The binder covers a face of β-sheet on a DUF3630 family protein from Thalassotalea euphylliae. A tryptophan lies there among polar and charged side chains, with a small hydrophobic patch nearby, while the bordering loops offer a tyrosine and several acidic residues.

Target sequence: MQQLTPSSSLAISAVWQRDDHLDIRFDGEFDEEDFTPLTQRVLDRLDNARVLENIPGADRHNVRFSLQLAGQNGYFVLNFEVYSQSCWLAAESDSELLILTELHHLLSGGT

The starting design is an 80-residue helical minibinder: DSYYFEFRRYVRYFINYYYYLRETGIADDDDLLAEIENITTPDGYKAAYERLMAIPNLSPYLRRKLEDTYADFLRFVRNQ

This is the structural model for those sequences.
């Protein structure tokens, strides 16, 4: 069955940098069926992202991944929560916190 | 430091739920939002949970999400 709604082809519409995470907005509402394709869409913007763990959940999805930037290995969690329609990418330590600005640039279309 | 960042993830769930409540007109309490944004301890998390659960007109679904989130938080803290 095909749907003609934006949710079947959701794209990143905005990314905001906060103190310790990036807030990500899509151009429509997402639900559980979007977790896998939206994860891939976000990670495709990031060079060499490698999924380490998917944490399953009905209304929640957390993806731990690693990324190599500027010769530095970093660990992050991409988080989805359906009820609040929130998606955010958080660093797992202070060292990853330092590179969030570069990730903001990459996710905002600076490629 | 991994404890701090995972703790902040649980705080983020509450912040995002509160923003959604504000956007939908169910809540409008800047003091509560500031309290949630400044949680630094498990006791602070519990206090915020209780204030969130006291908001009138929460949907049964959101009430369940808050309960599940708090249970997950307690499990996280207990495993430290």
């Amino acid at each position: 069955m095909q749907q003609l709604t934006p949710s079947s082809s959701l794209a990143i519409s905005a990314v905001w940098q906060r103190d310790d995470h990036l807030d990500i907005r899509f151009d429509g509402e997402f639900d559980e069926e979007d977790f896998t394709p939206l994860t891939q869409r976000v990670l495709d913007r990031l060079d060499n992202a490698r999924v380490l763990e998917n944490i399953p959940g009905a209304d929640r999805h957390n993806v731990r991944f690693s990324l190599q930037l500027a010769g530095q290995n970093g660990y992050f969690v991409l988080n989805f929560e359906v009820y609040s329609q929130s998606c955010w990418l958080a660093a797992e330590s202070d060292s990853e916190l330092l590179i969030l600005t570069e990730l903001h640039h990459l996710l905002s279309g600076g490629t | 430091d991994s404890y701090y960042f995972e703790f902040r993830r649980y705080v983020r769930y509450f912040i995002n739920y509160y923003y959604y409540l504000r956007e939908t007109g169910i809540a409008d309490d800047d003091d509560l939002l500031a309290e949630i944004e400044n949680i630094t301890t498990p006791d602070g998390y519990k206090a915020a949970y209780e204030r969130l659960m006291a908001i009138p007109n929460l949907s049964p679904y959101l009430r369940r999400k808050l309960e599940d989130t708090y249970a997950d938080f307690l499990r996280f803290v207990r495993n430290q």

Every structure and every shift in binding described here comes from computation, not measurement. The binder meets the target through helices 1 and 4. Each mutant is built on the best design so far, called the reference, and replaces it only by outperforming it.

With Arg12Ser, predicted affinity falls sharply. The helix 1 arginine hydrogen-bonds to target His21 and lies against both that ring and Trp88. Serine is probably too short to cover them, and the mutant has no reliably modelled binding position.

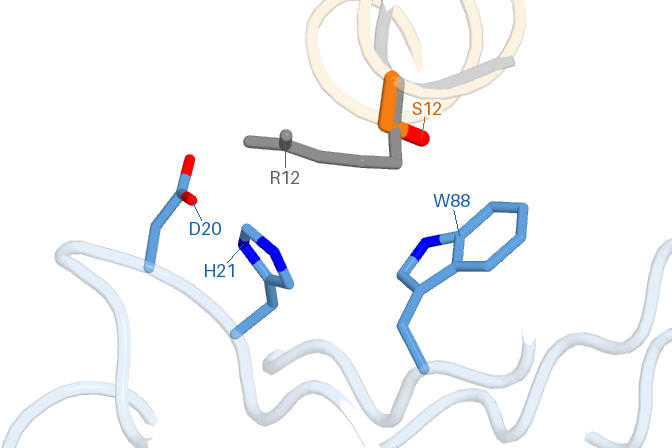
Arg12Ser overlaid on the earlier pose, with the old side chain gray, the new one orange, and target Asp20, His21 and Trp88 blue. These views use one predicted model apiece and draw its polar contacts as dashes; some don't hold up in repeat predictions, and the text doesn't count them.

Phe5Val is also far inferior by the score. Near the start of helix 1, the phenylalanine rests on target Ala91 through Asp94 and on Leu97. With valine, no convincing complex emerges, suggesting that this spot needs reach as well as hydrophobicity.

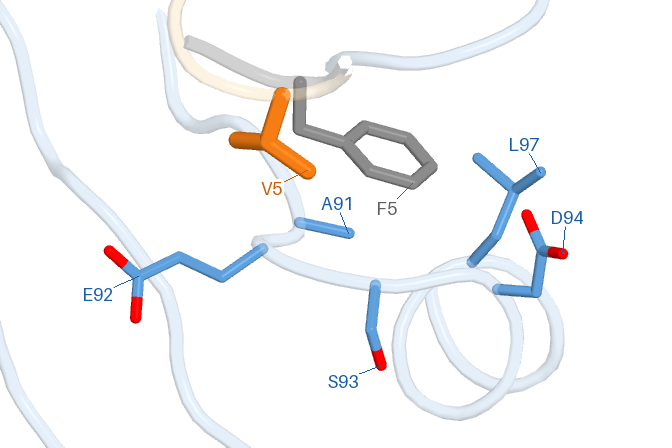
Phe5Val overlaid on the earlier pose, beside target Ala91, Glu92, Ser93, Asp94 and Leu97.

Asp1Gln/Tyr4Arg raises predicted affinity and becomes the reference. Both original residues only graze the target. Gln1 finds no steady partner, but Arg4 forms a salt bridge with target Asp94, and binder Phe5 settles against target Val77 and Ala90. A more positive binder tip plausibly suits this acidic stretch, though neither substitution can be credited alone.

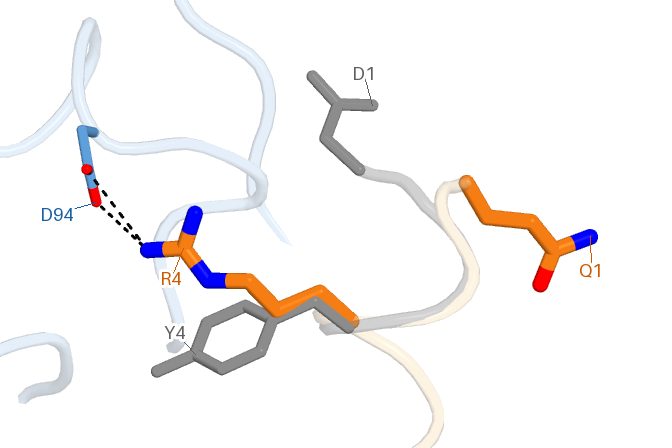
Asp1Gln/Tyr4Arg near target Asp94, with the old binder overlaid on the new pose.

Predicted affinity rises again with Tyr61Arg, which is kept. On helix 4, the tyrosine hydrogen-bonds to target Asp59 and leans on Tyr83. Arginine preserves the packing and turns the hydrogen bond into a salt bridge, likely a better match for the carboxylate.

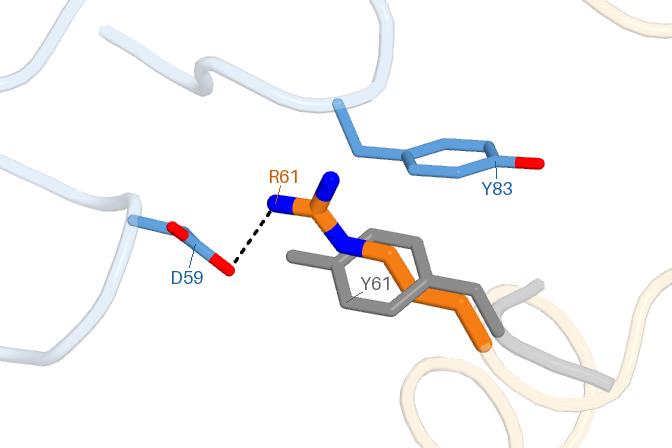
Tyr61Arg beside target Asp59 and Tyr83.

Arg9Asn is inferior by the score. This helix 1 position trades a hydrogen bond to target Asn62 for bonds to Asn79 and Trp88. Although binder Arg12 gains contacts, Asn16 loses its hydrogen bond to target Ser86 and binder Arg61 loses its salt bridge. The local gains seem to come at the expense of the wider fit.

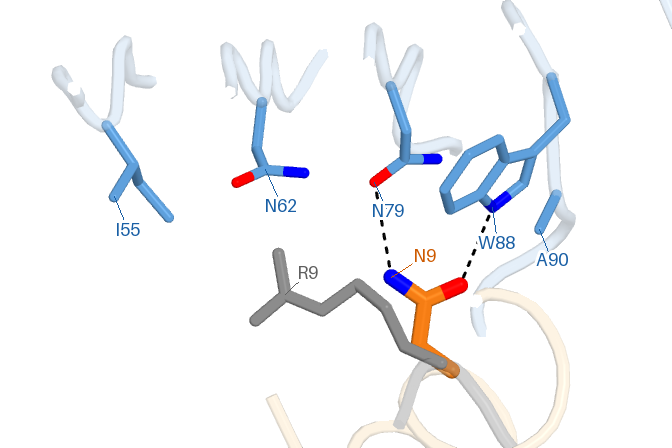
Arg9Asn among target Ile55, Asn62, Asn79, Trp88 and Ala90.

Tyr20Arg proves superior by the score and is carried forward. The tyrosine, far along helix 1, sits against target Tyr83 and Ser84. Arginine stays on Ser84 and reaches target Glu29 to form a salt bridge, which may contribute to the gain.

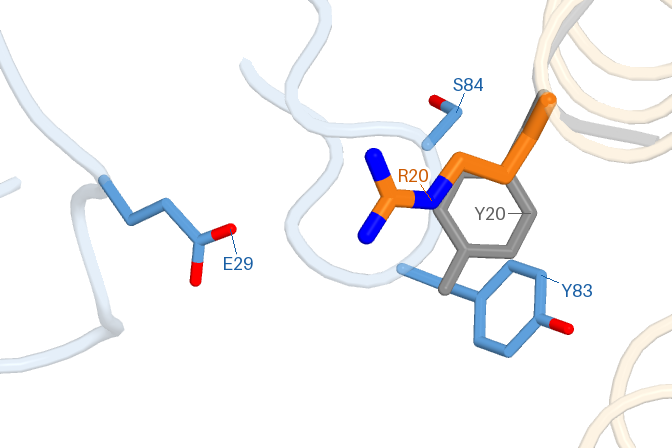
Tyr20Arg with target Glu29, Tyr83 and Ser84.

For Gln1Glu/Arg9Thr/Arg12His, predicted affinity falls. Position 1 moves from target Arg64 to a hydrogen bond with Ser93, Thr9 gives up the bond to target Asn62, and His12 keeps target Trp88 while adding His21. Binder Arg20 also loses its hold on target Glu29 and Ser84. The cost cannot be assigned to any single substitution.

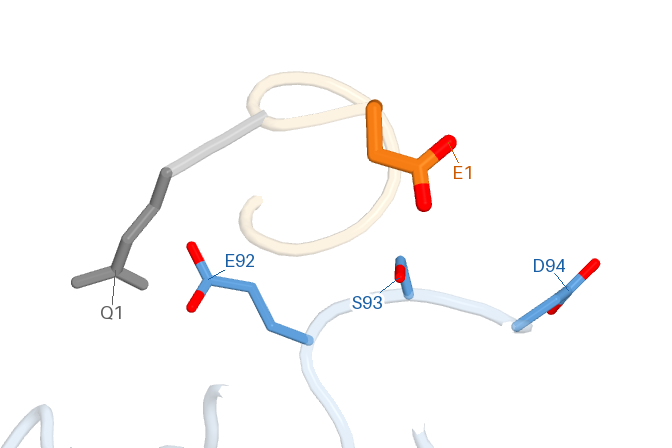
Gln1Glu near target Glu92, Ser93 and Asp94, with the old binder overlaid on the new pose.

Arg9Ala/Arg12Tyr/Lys65Arg brings a steep fall in predicted affinity. Ala9 loses the bond to target Asn62, and binder Arg20 loses its salt bridge. Yet Tyr12 stays on target Trp88 and adds hydrogen bonds to Asp20 and His21, while binder Arg65 keeps the lysine's contacts. These changes hardly explain so large a drop.

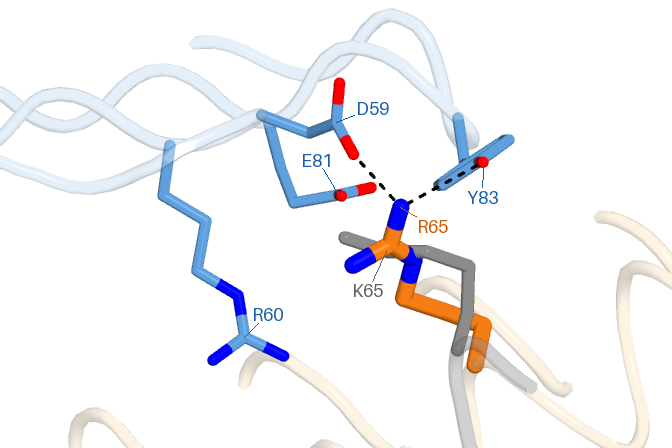
Lys65Arg among target Asp59, Arg60, Glu81 and Tyr83.

Leu62Ala raises predicted affinity, giving a new reference. Either side chain on helix 4 touches target Tyr83, so perhaps the smaller one accommodates the ring more easily. The contacts give no clear reason, since several polar links disappear. One is the bridge from binder Arg20 to target Glu29, which therefore looks dispensable.

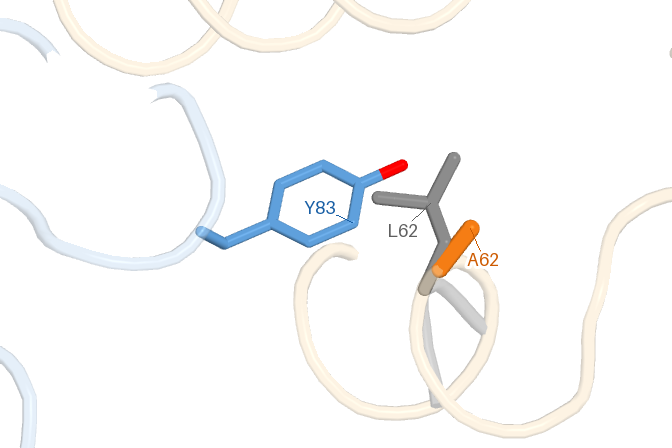
Leu62Ala next to target Tyr83.

The score rates Arg9Asn/Asp68Ser inferior. Where Arg9 now only brushes the sheet, asparagine again bonds to target Asn79 and Trp88. Position 68 on helix 4 has no steady partner in either form. The binder shifts and its Asn16 leaves target Ser86, an echo of Arg9Asn alone that casts suspicion on that substitution.

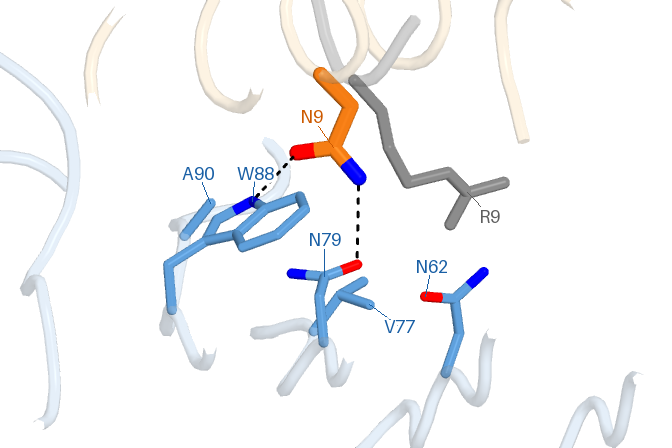
Arg9Asn with target Asn62, Val77, Asn79, Trp88 and Ala90.

Predicted affinity falls a long way with Arg20Trp. The arginine lies along target Tyr83 and Ser84, whereas the mutant cannot be placed on the target with any certainty. A rigid double ring may be too bulky beside this loop.

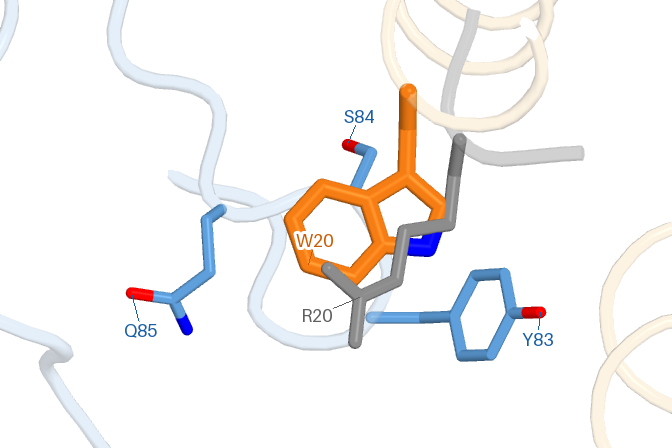
Arg20Trp beside target Tyr83, Ser84 and Gln85.

Leu21Met leaves predicted affinity about level, so leucine stays. Both side chains on helix 1 merely skim target Tyr83, presumably too lightly for the exchange to matter.

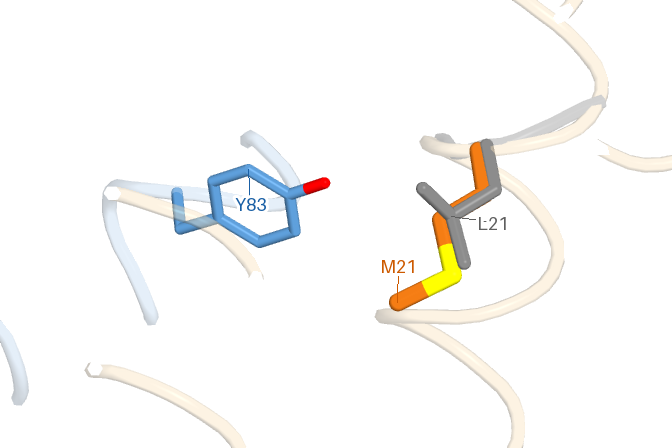
Leu21Met near target Tyr83.

Gln1Ile roughly ties with the reference by the score and is not kept. Glutamine makes glancing contact with target Arg64, Val77 and Glu92, and isoleucine rests more firmly on that arginine. Such packing may be worth little at a loose chain end.

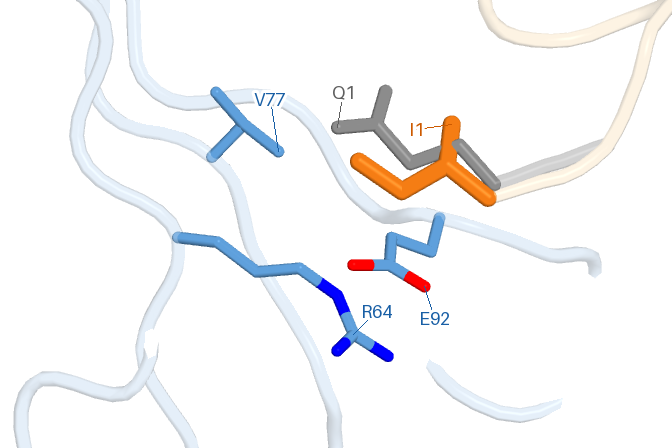
Gln1Ile with target Arg64, Val77 and Glu92.

Gln1Met/Phe5Leu/Arg61Gln is markedly inferior by the score. Met1 settles on target Val77, but Leu5 retains only target Glu92, surrendering the phenylalanine's contacts with Val77, Ala90 and Ala91. Binder Gln61 still meets target Tyr83 but has no charge to offer Asp59. Given Phe5Val, the missing ring is a likely contributor, though it is not isolated here.

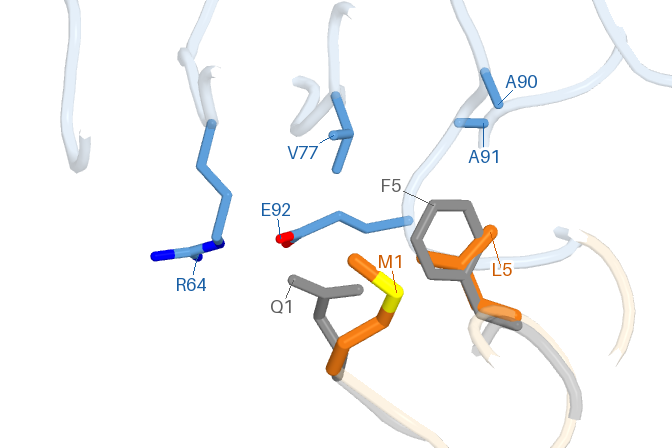
Phe5Leu and Gln1Met among target Arg64, Val77, Ala90, Ala91 and Glu92.

With Arg20Leu, predicted affinity is essentially unchanged, and arginine remains. Leucine keeps the contact with target Tyr83 and drops Ser84. A positive charge thus seems optional here, and arginine's earlier advantage may owe something to removing an aromatic ring.

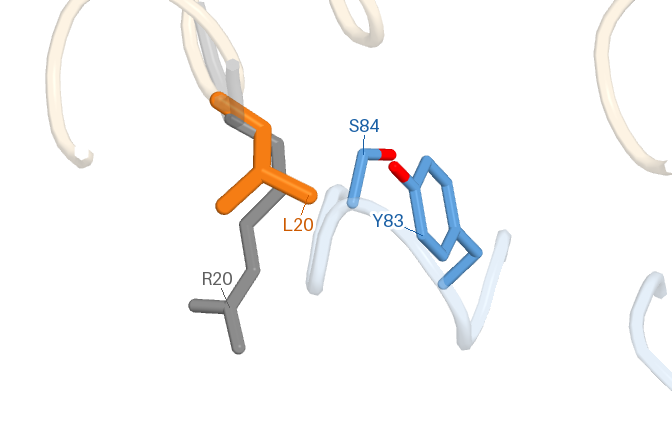
Arg20Leu beside target Tyr83 and Ser84.

Ile39Ala/Lys65Ala/Asp68Ser raises predicted affinity, and all three substitutions join the reference. On helix 4, Lys65 forms salt bridges with target Asp59 and Glu81 but also sits close to the positive Arg60. Alanine gives up those bridges while still touching target Tyr83, and binder Ser68 gains a hydrogen bond to target Arg60. Binder loop position 39 has no stable contact before or after. Relief of charge repulsion and the new bond are both plausible causes, but they cannot be separated.

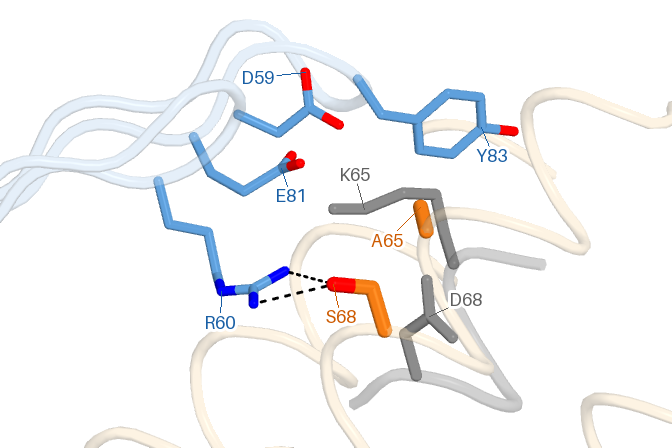
Lys65Ala and Asp68Ser with target Asp59, Arg60, Glu81 and Tyr83.

Ala62Met/Arg64Ser/Asp72Glu makes predicted affinity fall heavily. Met62 loses the alanine's contact with target Tyr83, binder position 64 stays off the interface, and Glu72 preserves the salt bridge to target Arg60. Binder Tyr17 gains hydrogen bonds while Ser68 loses its own. Longer side chains may unsettle helix 4, a reading consistent with the benefit of Leu62Ala.

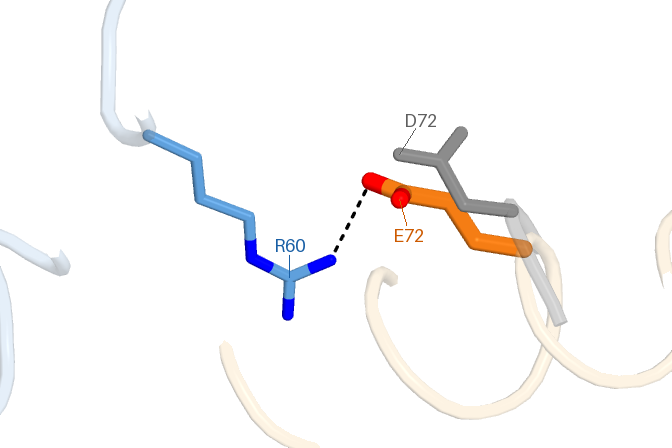
Asp72Glu next to target Arg60.

By the score, Arg8Tyr/Arg20Asn/Arg61Phe is far inferior. It removes the arginines that pair with target Asp20 and Asp59, along with the one lying on Tyr83 and Ser84, and no dependable complex is modelled. Losing both salt bridges is a reasonable explanation, though the individual costs are unknown.

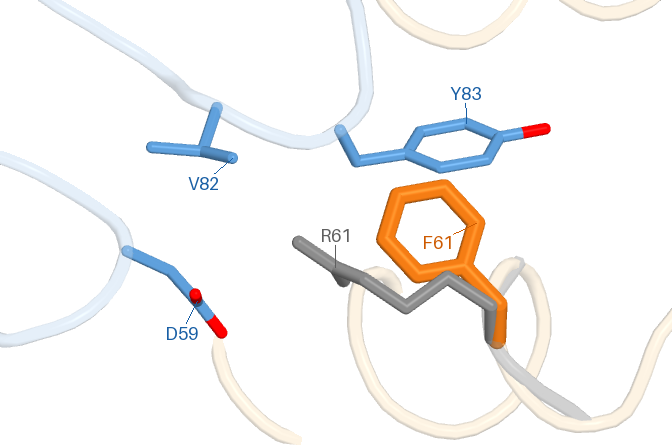
Arg61Phe overlaid on the earlier pose, near target Asp59, Val82 and Tyr83.

The best design overall is Asp1Gln/Tyr4Arg/Tyr20Arg/Ile39Ala/Tyr61Arg/Leu62Ala/Lys65Ala/Asp68Ser. Its predicted affinity is far above that of the starting design, and its interface is modelled with confidence.

Its sequence: QSYRFEFRRYVRYFINYYYRLRETGIADDDDLLAEIENATTPDGYKAAYERLMAIPNLSPRARRALESTYADFLRFVRNQ

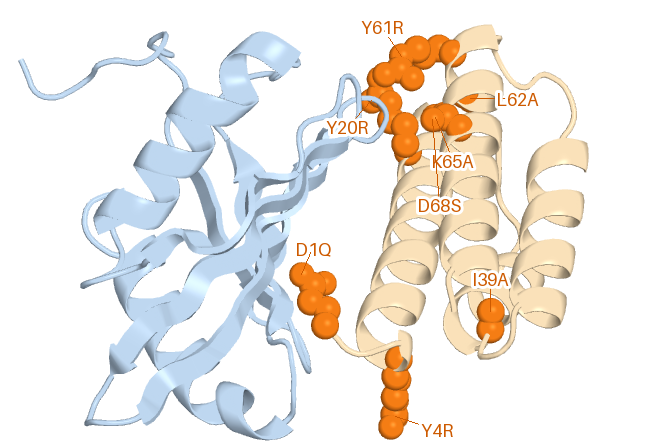
The whole final complex, with the target pale blue, the binder pale orange and side chains that differ from the start as orange spheres.

On helix 1, the predictions favor a large aromatic side chain, Phe5, over target Val77, Ala90 and Ala91, and a long one, Arg12, across target His21 and Trp88. They also prefer arginine to asparagine at binder position 9, despite asparagine's extra hydrogen bonds. Binder Tyr13, Asn16 and Tyr17 complete this face around target Glu81, Tyr83, Ser86 and Trp88, although they are never varied. Positive charge appears to suit the acidic edges, with binder Arg61 at target Asp59, binder Arg8 at target Asp20, and a less acidic tip carrying Gln1 and Arg4.

On helix 4, the favored design places alanines at 62 and 65 against target Tyr83, and offers target Arg60 the polar or acidic partners Ser68, Thr69 and Asp72. Back on helix 1, position 20 accepts arginine or leucine. The predictions argue against shrinking Phe5 or Arg12 and against a bulky ring at 20. Less directly, they also discourage long side chains at 62, a positive charge close to target Arg60, and removing the arginines that meet the target's aspartates.